Target, the Arabidopsis thaliana two-component response regulator ARR5: MAEVLRPEMLDISNDTSSLASPKLLHVLAVDDSMVDRKFIERLLRVSSCKVTVVDSATRALQYLGLDGENNSSVGFEDLKINLIMTDYSMPGMTGYELLKKIKESSAFREIPVVIMSSENILPRIDRCLEEGAEDFLLKPVKLADVKRLRDSLMKAEERAFKNIMHKRELEANDIYSQLKRAKI

Starting design, a 94-residue minibinder: SGSPAEDARLAAIIASFRATIGRFQHDLRMNPGLPPAVRAELERLVRKQKVSVIRLRLGLQGKFEVTPRDARRLIRAFRKHARAFRRLFRAYAN

The predicted pose of the binder on its target:
Amino acid sequence: MAEVLRPEMLDISNDTSSLASPKLLHVLAVDDSMVDRKFIERLLRVSSCKVTVVDSATRALQYLGLDGENNSSVGFEDLKINLIMTDYSMPGMTGYELLKKIKESSAFREIPVVIMSSENILPRIDRCLEEGAEDFLLKPVKLADVKRLRDSLMKAEERAFKNIMHKRELEANDIYSQLKRAKI
Amino acid sequence: SGSPAEDARLAAIIASFRATIGRFQHDLRMNPGLPPAVRAELERLVRKQKVSVIRLRLGLQGKFEVTPRDARRLIRAFRKHARAFRRLFRAYAN
């Protein structure tokens, strides 16, 4: 008599991928130009992203809680940033300097940072990428650029989700084995 | 500087390289016990791979000129750094 209670394994490929509304959708966009800021905000919104915009690197650091020892954010789950997109040329602190501060932080170094620039300067591109930027985009940013970034982030989220589901499956099997050993 | 067929081939190479980088980043995330110096070197190798891939993509997009010789050099550099990543990771992930 072999009645193995099996969880729902069929149809996992379709439903799991569509139901896992990952937090890939929350982008912090940093640009001191009002026109460029509104443009990128609209582009991200039509790409089904949640967008927070700020007008300087200093305000970006404040939003992330990196401007001192205090945390700045409330609403922990809904305010989590999955991607930072920053202009390069900004008054005061540049996008390169912002990138460095983010990558120096153990709390935020894993968040991908993308640099946006109006200038096609190879040493600048190389320097950003070697400092840990995820990508470098020349303005105007295109819909295809945003879609490519989303696809890359969704793929990373999919792998992380599969690991969590696998661990939960192993934990369930361990509990199931204990129940079977209790003379069932 | 290529034909549409050559552009399509280069785009496929770029996509394959991006997938490789994603797998390496996943490997690093799944192995928090790597010695710090080894992790730092693996992360540096990933950054060099990104430089190659993004320069290839920007060249394909017409943002600046990438000659066929430049493209071959960037592809070779990517593959060299990817092999180095695999060799070093295997030595310490066991």

The site on ARR5 includes a helix carrying nonpolar L122, I125 and L129 beside acidic D126 and E130, a loop and strand running from G132 to P140, and helical residues from D145 to N163. All structures and binding outcomes here are computed, not measured. Each mutant is compared with the parent sequence, meaning the best design so far.

Binder R55, in helix 2, forms a salt bridge with target D126. Does R55K help or hurt binding?

Prediction: Neither. Lysine keeps the bridge, so either positive side chain seems to serve. The parent sequence retains R55.

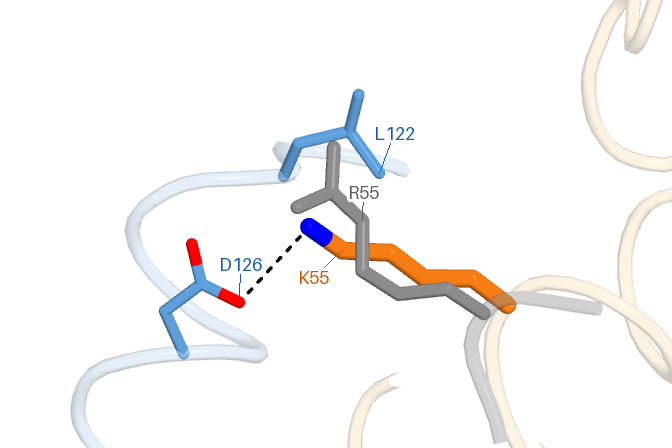
R55K beside target L122 and D126, with the old side chain gray, the new one orange and target residues blue. Each close-up shows one of several predicted models, with close polar atoms joined by dashes; a bond that most other predictions lack is treated as absent in the text.

Binder L58, in helix 2, rests against target I125. What is the expected outcome of L58R?

Prediction: Binding is likely much impaired, and L58 stays. No reliable pose emerges, but a long, charged side chain plausibly suits this nonpolar spot poorly.

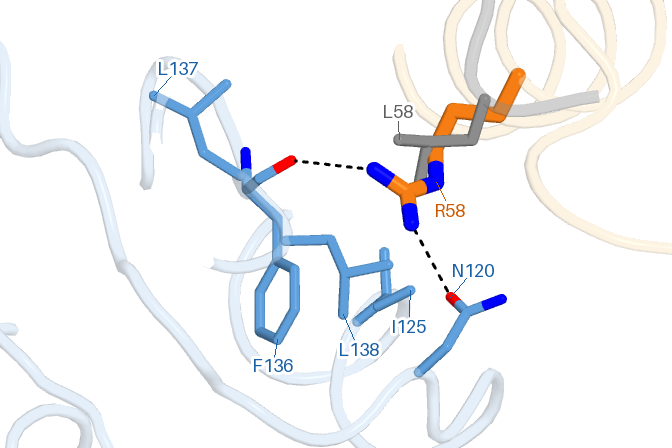
L58R with target N120, I125 and F136 to L138.

Binder K50, in helix 2, pairs with the negative charge of target E134. Would K50H be a step backward?

Prediction: Yes, modelled binding worsens, and the change is dropped. The mutant cannot be placed with confidence. Histidine, shorter and mostly uncharged, may be unable to replace the salt bridge.

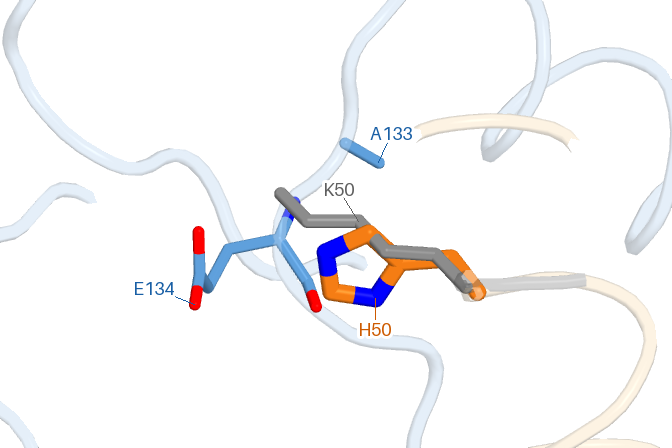
K50H near target A133 and E134.

Binder I54, in helix 2, touches target L129 and D135. Is I54V beneficial, detrimental or neutral?

Prediction: Strongly beneficial, and I54V joins the parent sequence. Valine keeps the contact with L129 but leaves D135, while binder Q61 gains a hydrogen bond to target D145. Trimming one carbon may let the helix settle better against the target.

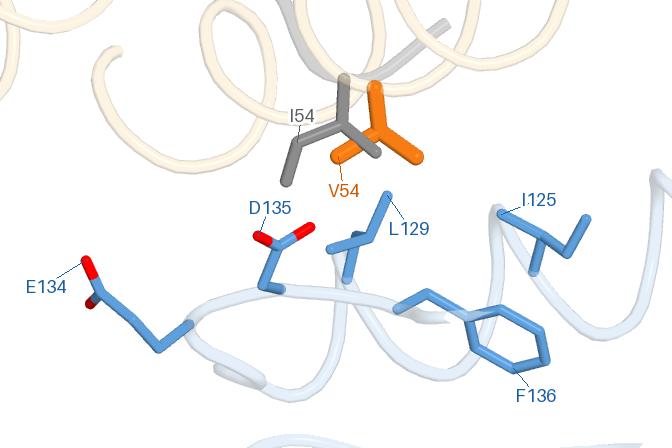
I54V among target I125, L129 and E134 to F136.

K50M replaces the binder lysine that bridges to target E134. What happens to binding?

Prediction: Computed binding falls sharply, so K50 remains. Methionine lies against E134 but offers it neither a charge nor a hydrogen bond, the likely cause. Binder R18 switches from target R148 to E134, and binder H26 loses target R159.

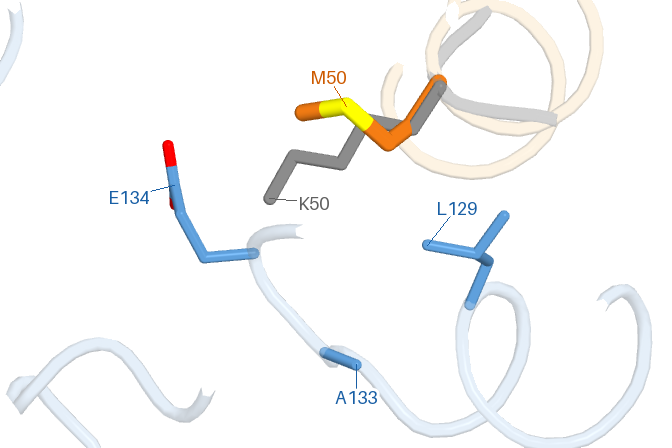
K50M beside target L129, A133 and E134.

Binder R55 still pairs with target D126. What does R55L do to affinity?

Prediction: It greatly lowers expected affinity and is discarded. Leucine only grazes target L122 and I125, and binder R29 ends up near the like charge of target R159. Since lysine is tolerated, the positive charge at position 55 appears to be what matters.

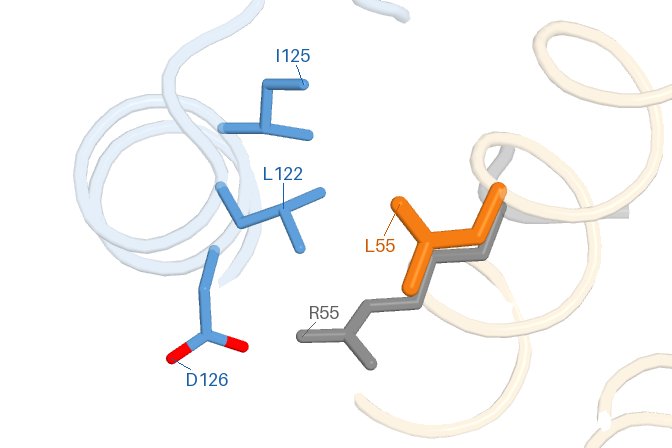
R55L with target L122, I125 and D126.

K50A cuts the binder's partner for target E134 down to a methyl group. Does it help or hurt?

Prediction: It hurts badly and is not kept. Alanine scarcely reaches target L129, the pose shifts, and binder R18, H26 and M30 lose their packing against target R148, R159 and N163. The link to E134 may help hold the whole binder in position.

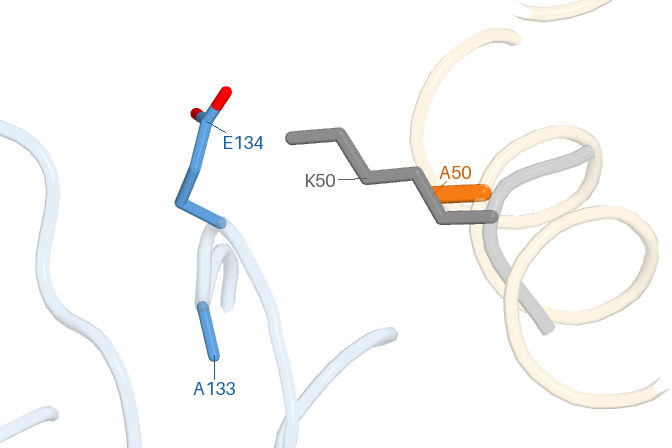
K50A near target A133 and E134.

Binder F64, in the loop after helix 2, leans on target L122. How should F64I compare with the parent sequence?

Prediction: Binding is likely improved, and F64I is carried forward. Isoleucine still meets L122, and neighboring binder K63 gains hydrogen bonds to the backbone of target L138 and P140. A smaller nonpolar side chain may give the loop room to fit more closely.

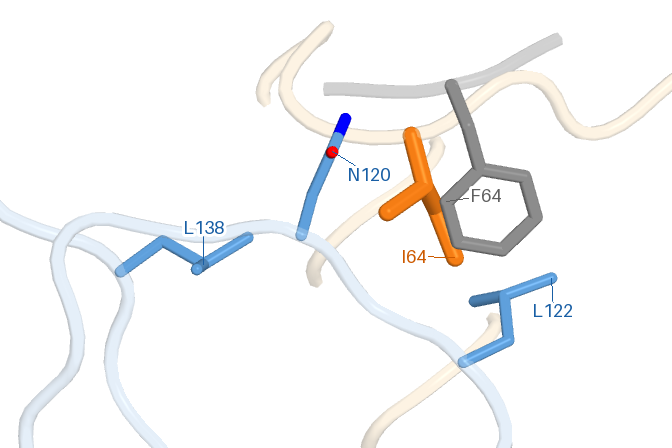
F64I among target N120, L122 and L138.

With I64 in place, binder K50 still bridges to target E134. Would K50A be a setback in this background?

Prediction: Yes, modelled binding again worsens greatly, and K50 stays. The binder adopts a different pose, with alanine just brushing target L122 and I125. The improved loop apparently cannot make up for the missing polar contact.

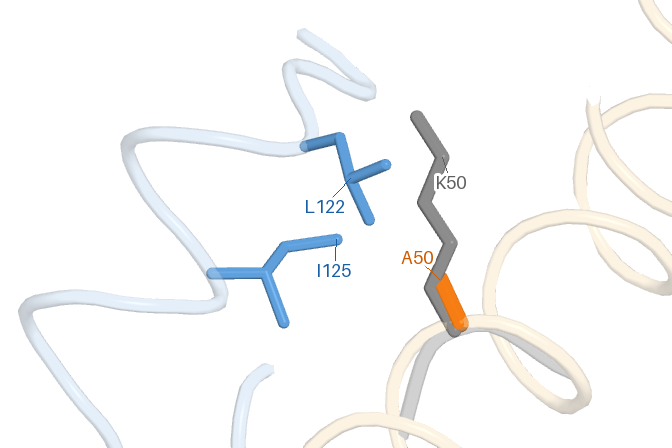
K50A near target L122 and I125, with the old binder laid onto the new pose.

Binder R57, in helix 2, forms a salt bridge with target D135, hydrogen-bonds to the backbone of target F136 and lies against target R148 despite their like charges. Which label fits R57K: beneficial, detrimental or neutral?

Prediction: Strongly detrimental, so R57 is retained. Lysine keeps the D135 and F136 interactions but loses R148, and the hydrogen bonds from binder Q61 and K63 to target D145, L138 and P140 disappear. Arginine's longer reach and flat guanidinium group may support an arrangement that charge alone cannot.

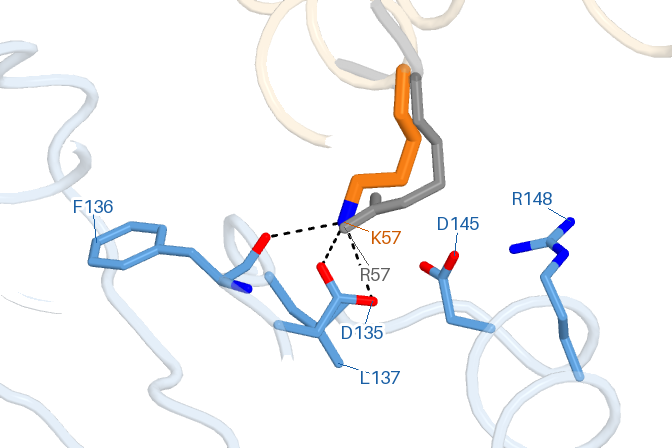
R57K with target D135 to L137, D145 and R148.

Binder M30, in helix 1, sits against target N163. What happens to binding with M30S?

Prediction: Computed binding stays about level, and the parent sequence keeps M30. Serine hydrogen-bonds to N163, and binder R55 picks up contact with target L122. One modest interaction seems to replace another.

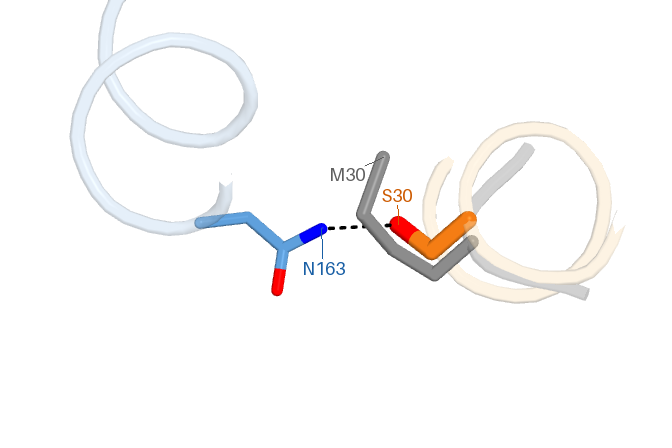
M30S beside target N163.

Binder Q25, in helix 1, hydrogen-bonds to target E134. How does Q25N affect affinity?

Prediction: Expected affinity holds steady, and Q25 stays. The shorter asparagine has no consistent target contact, while binder R55 again gains target L122. The lost bond looks dispensable, perhaps because binder K50 also engages E134.

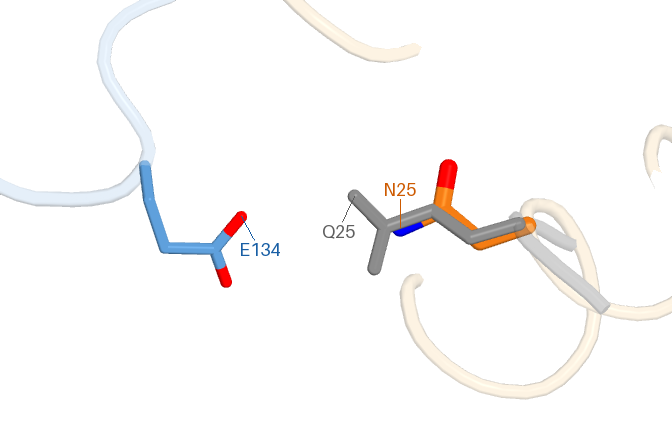
Q25N near target E134.

K50N puts a neutral amide in place of the binder lysine paired with target E134. Does it help or hurt?

Prediction: Neither, and the parent sequence is unchanged. Asparagine hydrogen-bonds to the backbone of target A133 and E134. This suggests that position 50 needs a well-placed polar contact more than a charge. Alanine and methionine cannot supply one, and histidine's ring may have unsuitable geometry.

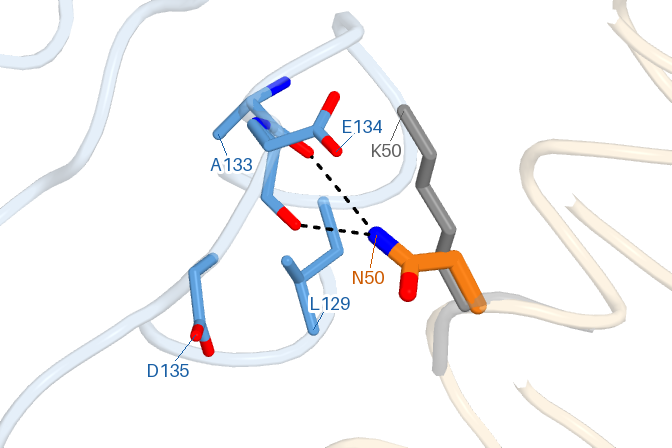
K50N with target L129 and A133 to D135.

Binder R18, in helix 1, lies against target R148, bringing two positive charges together. What outcome is expected from R18E?

Prediction: Binding is likely comparable, so R18 remains. Glutamate forms a salt bridge with R148, but binder R57 loses its hydrogen bond to the backbone of target F136. The gain and loss may cancel.

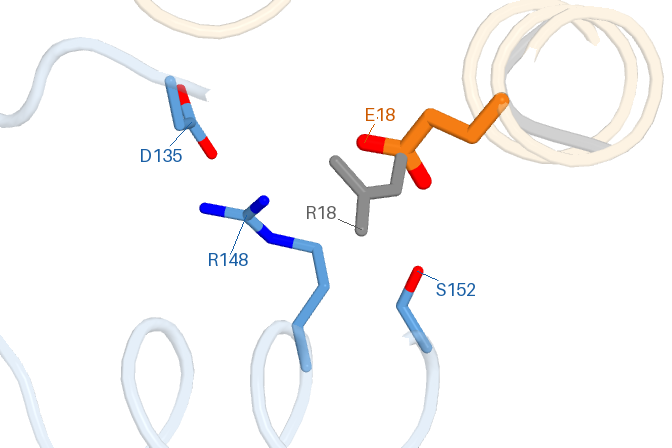
R18E among target D135, R148 and S152.

Binder L58 now nestles against both I125 and L138 of the target. Would L58S be a step backward?

Prediction: Yes, a large one, and L58 stays. Serine hardly contacts L138, and binder K63 loses its backbone hydrogen bond to target N120. New contacts from binder R47 and K50 to target L129, and from K50 to the backbone of target E134, do not compensate. Together with L58R, this points to a need for nonpolar bulk.

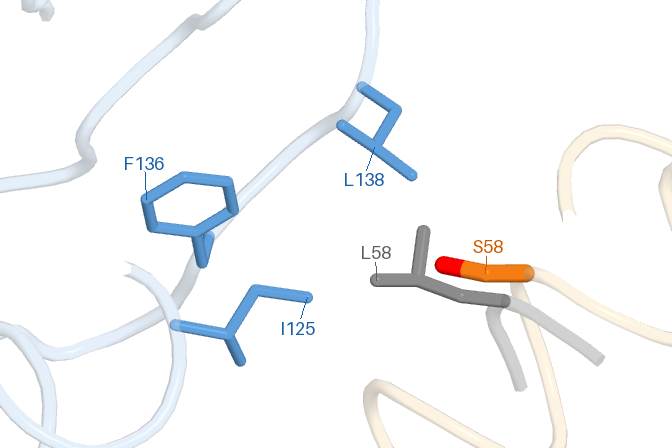
L58S beside target I125, F136 and L138.

The best design overall is I54V/F64I, predicted to bind far better than the start: SGSPAEDARLAAIIASFRATIGRFQHDLRMNPGLPPAVRAELERLVRKQKVSVVRLRLGLQGKIEVTPRDARRLIRAFRKHARAFRRLFRAYAN

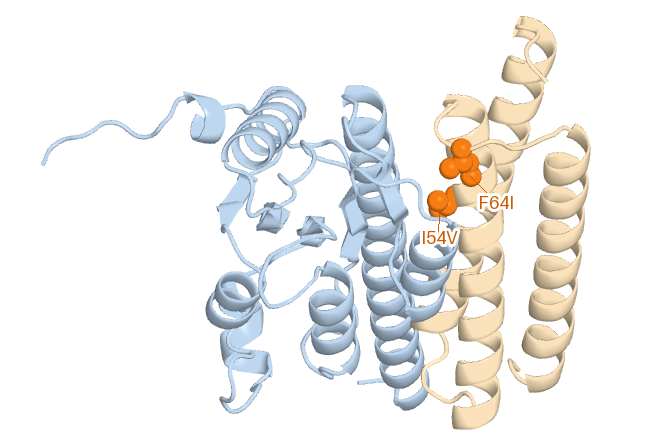
The final complex, with the target pale blue, the binder pale orange and the I54V/F64I side chains as orange spheres.

Against ARR5, the predictions favor an interface carried by binder helix 2 and the following loop. Its center is nonpolar and sensitive to size: binder V51 and V54 meet target L129, binder L58 meets target I125 and L138, and binder I64 meets target L122. Valine is preferred to isoleucine at 54, and isoleucine to phenylalanine at 64.

Around that center, they favor a positive charge at binder position 55 for target D126, arginine at 57 for target D135, F136 and R148, and lysine or asparagine at 50 for the target loop around E134. Hydrogen bonds from binder Q61 and K63 accompany the gains, while helix 1 positions 18, 25 and 30 tolerate the changes tried. The choices to avoid in the binder are arginine or serine at 58, leucine at 55, lysine at 57, and alanine, methionine or histidine at 50.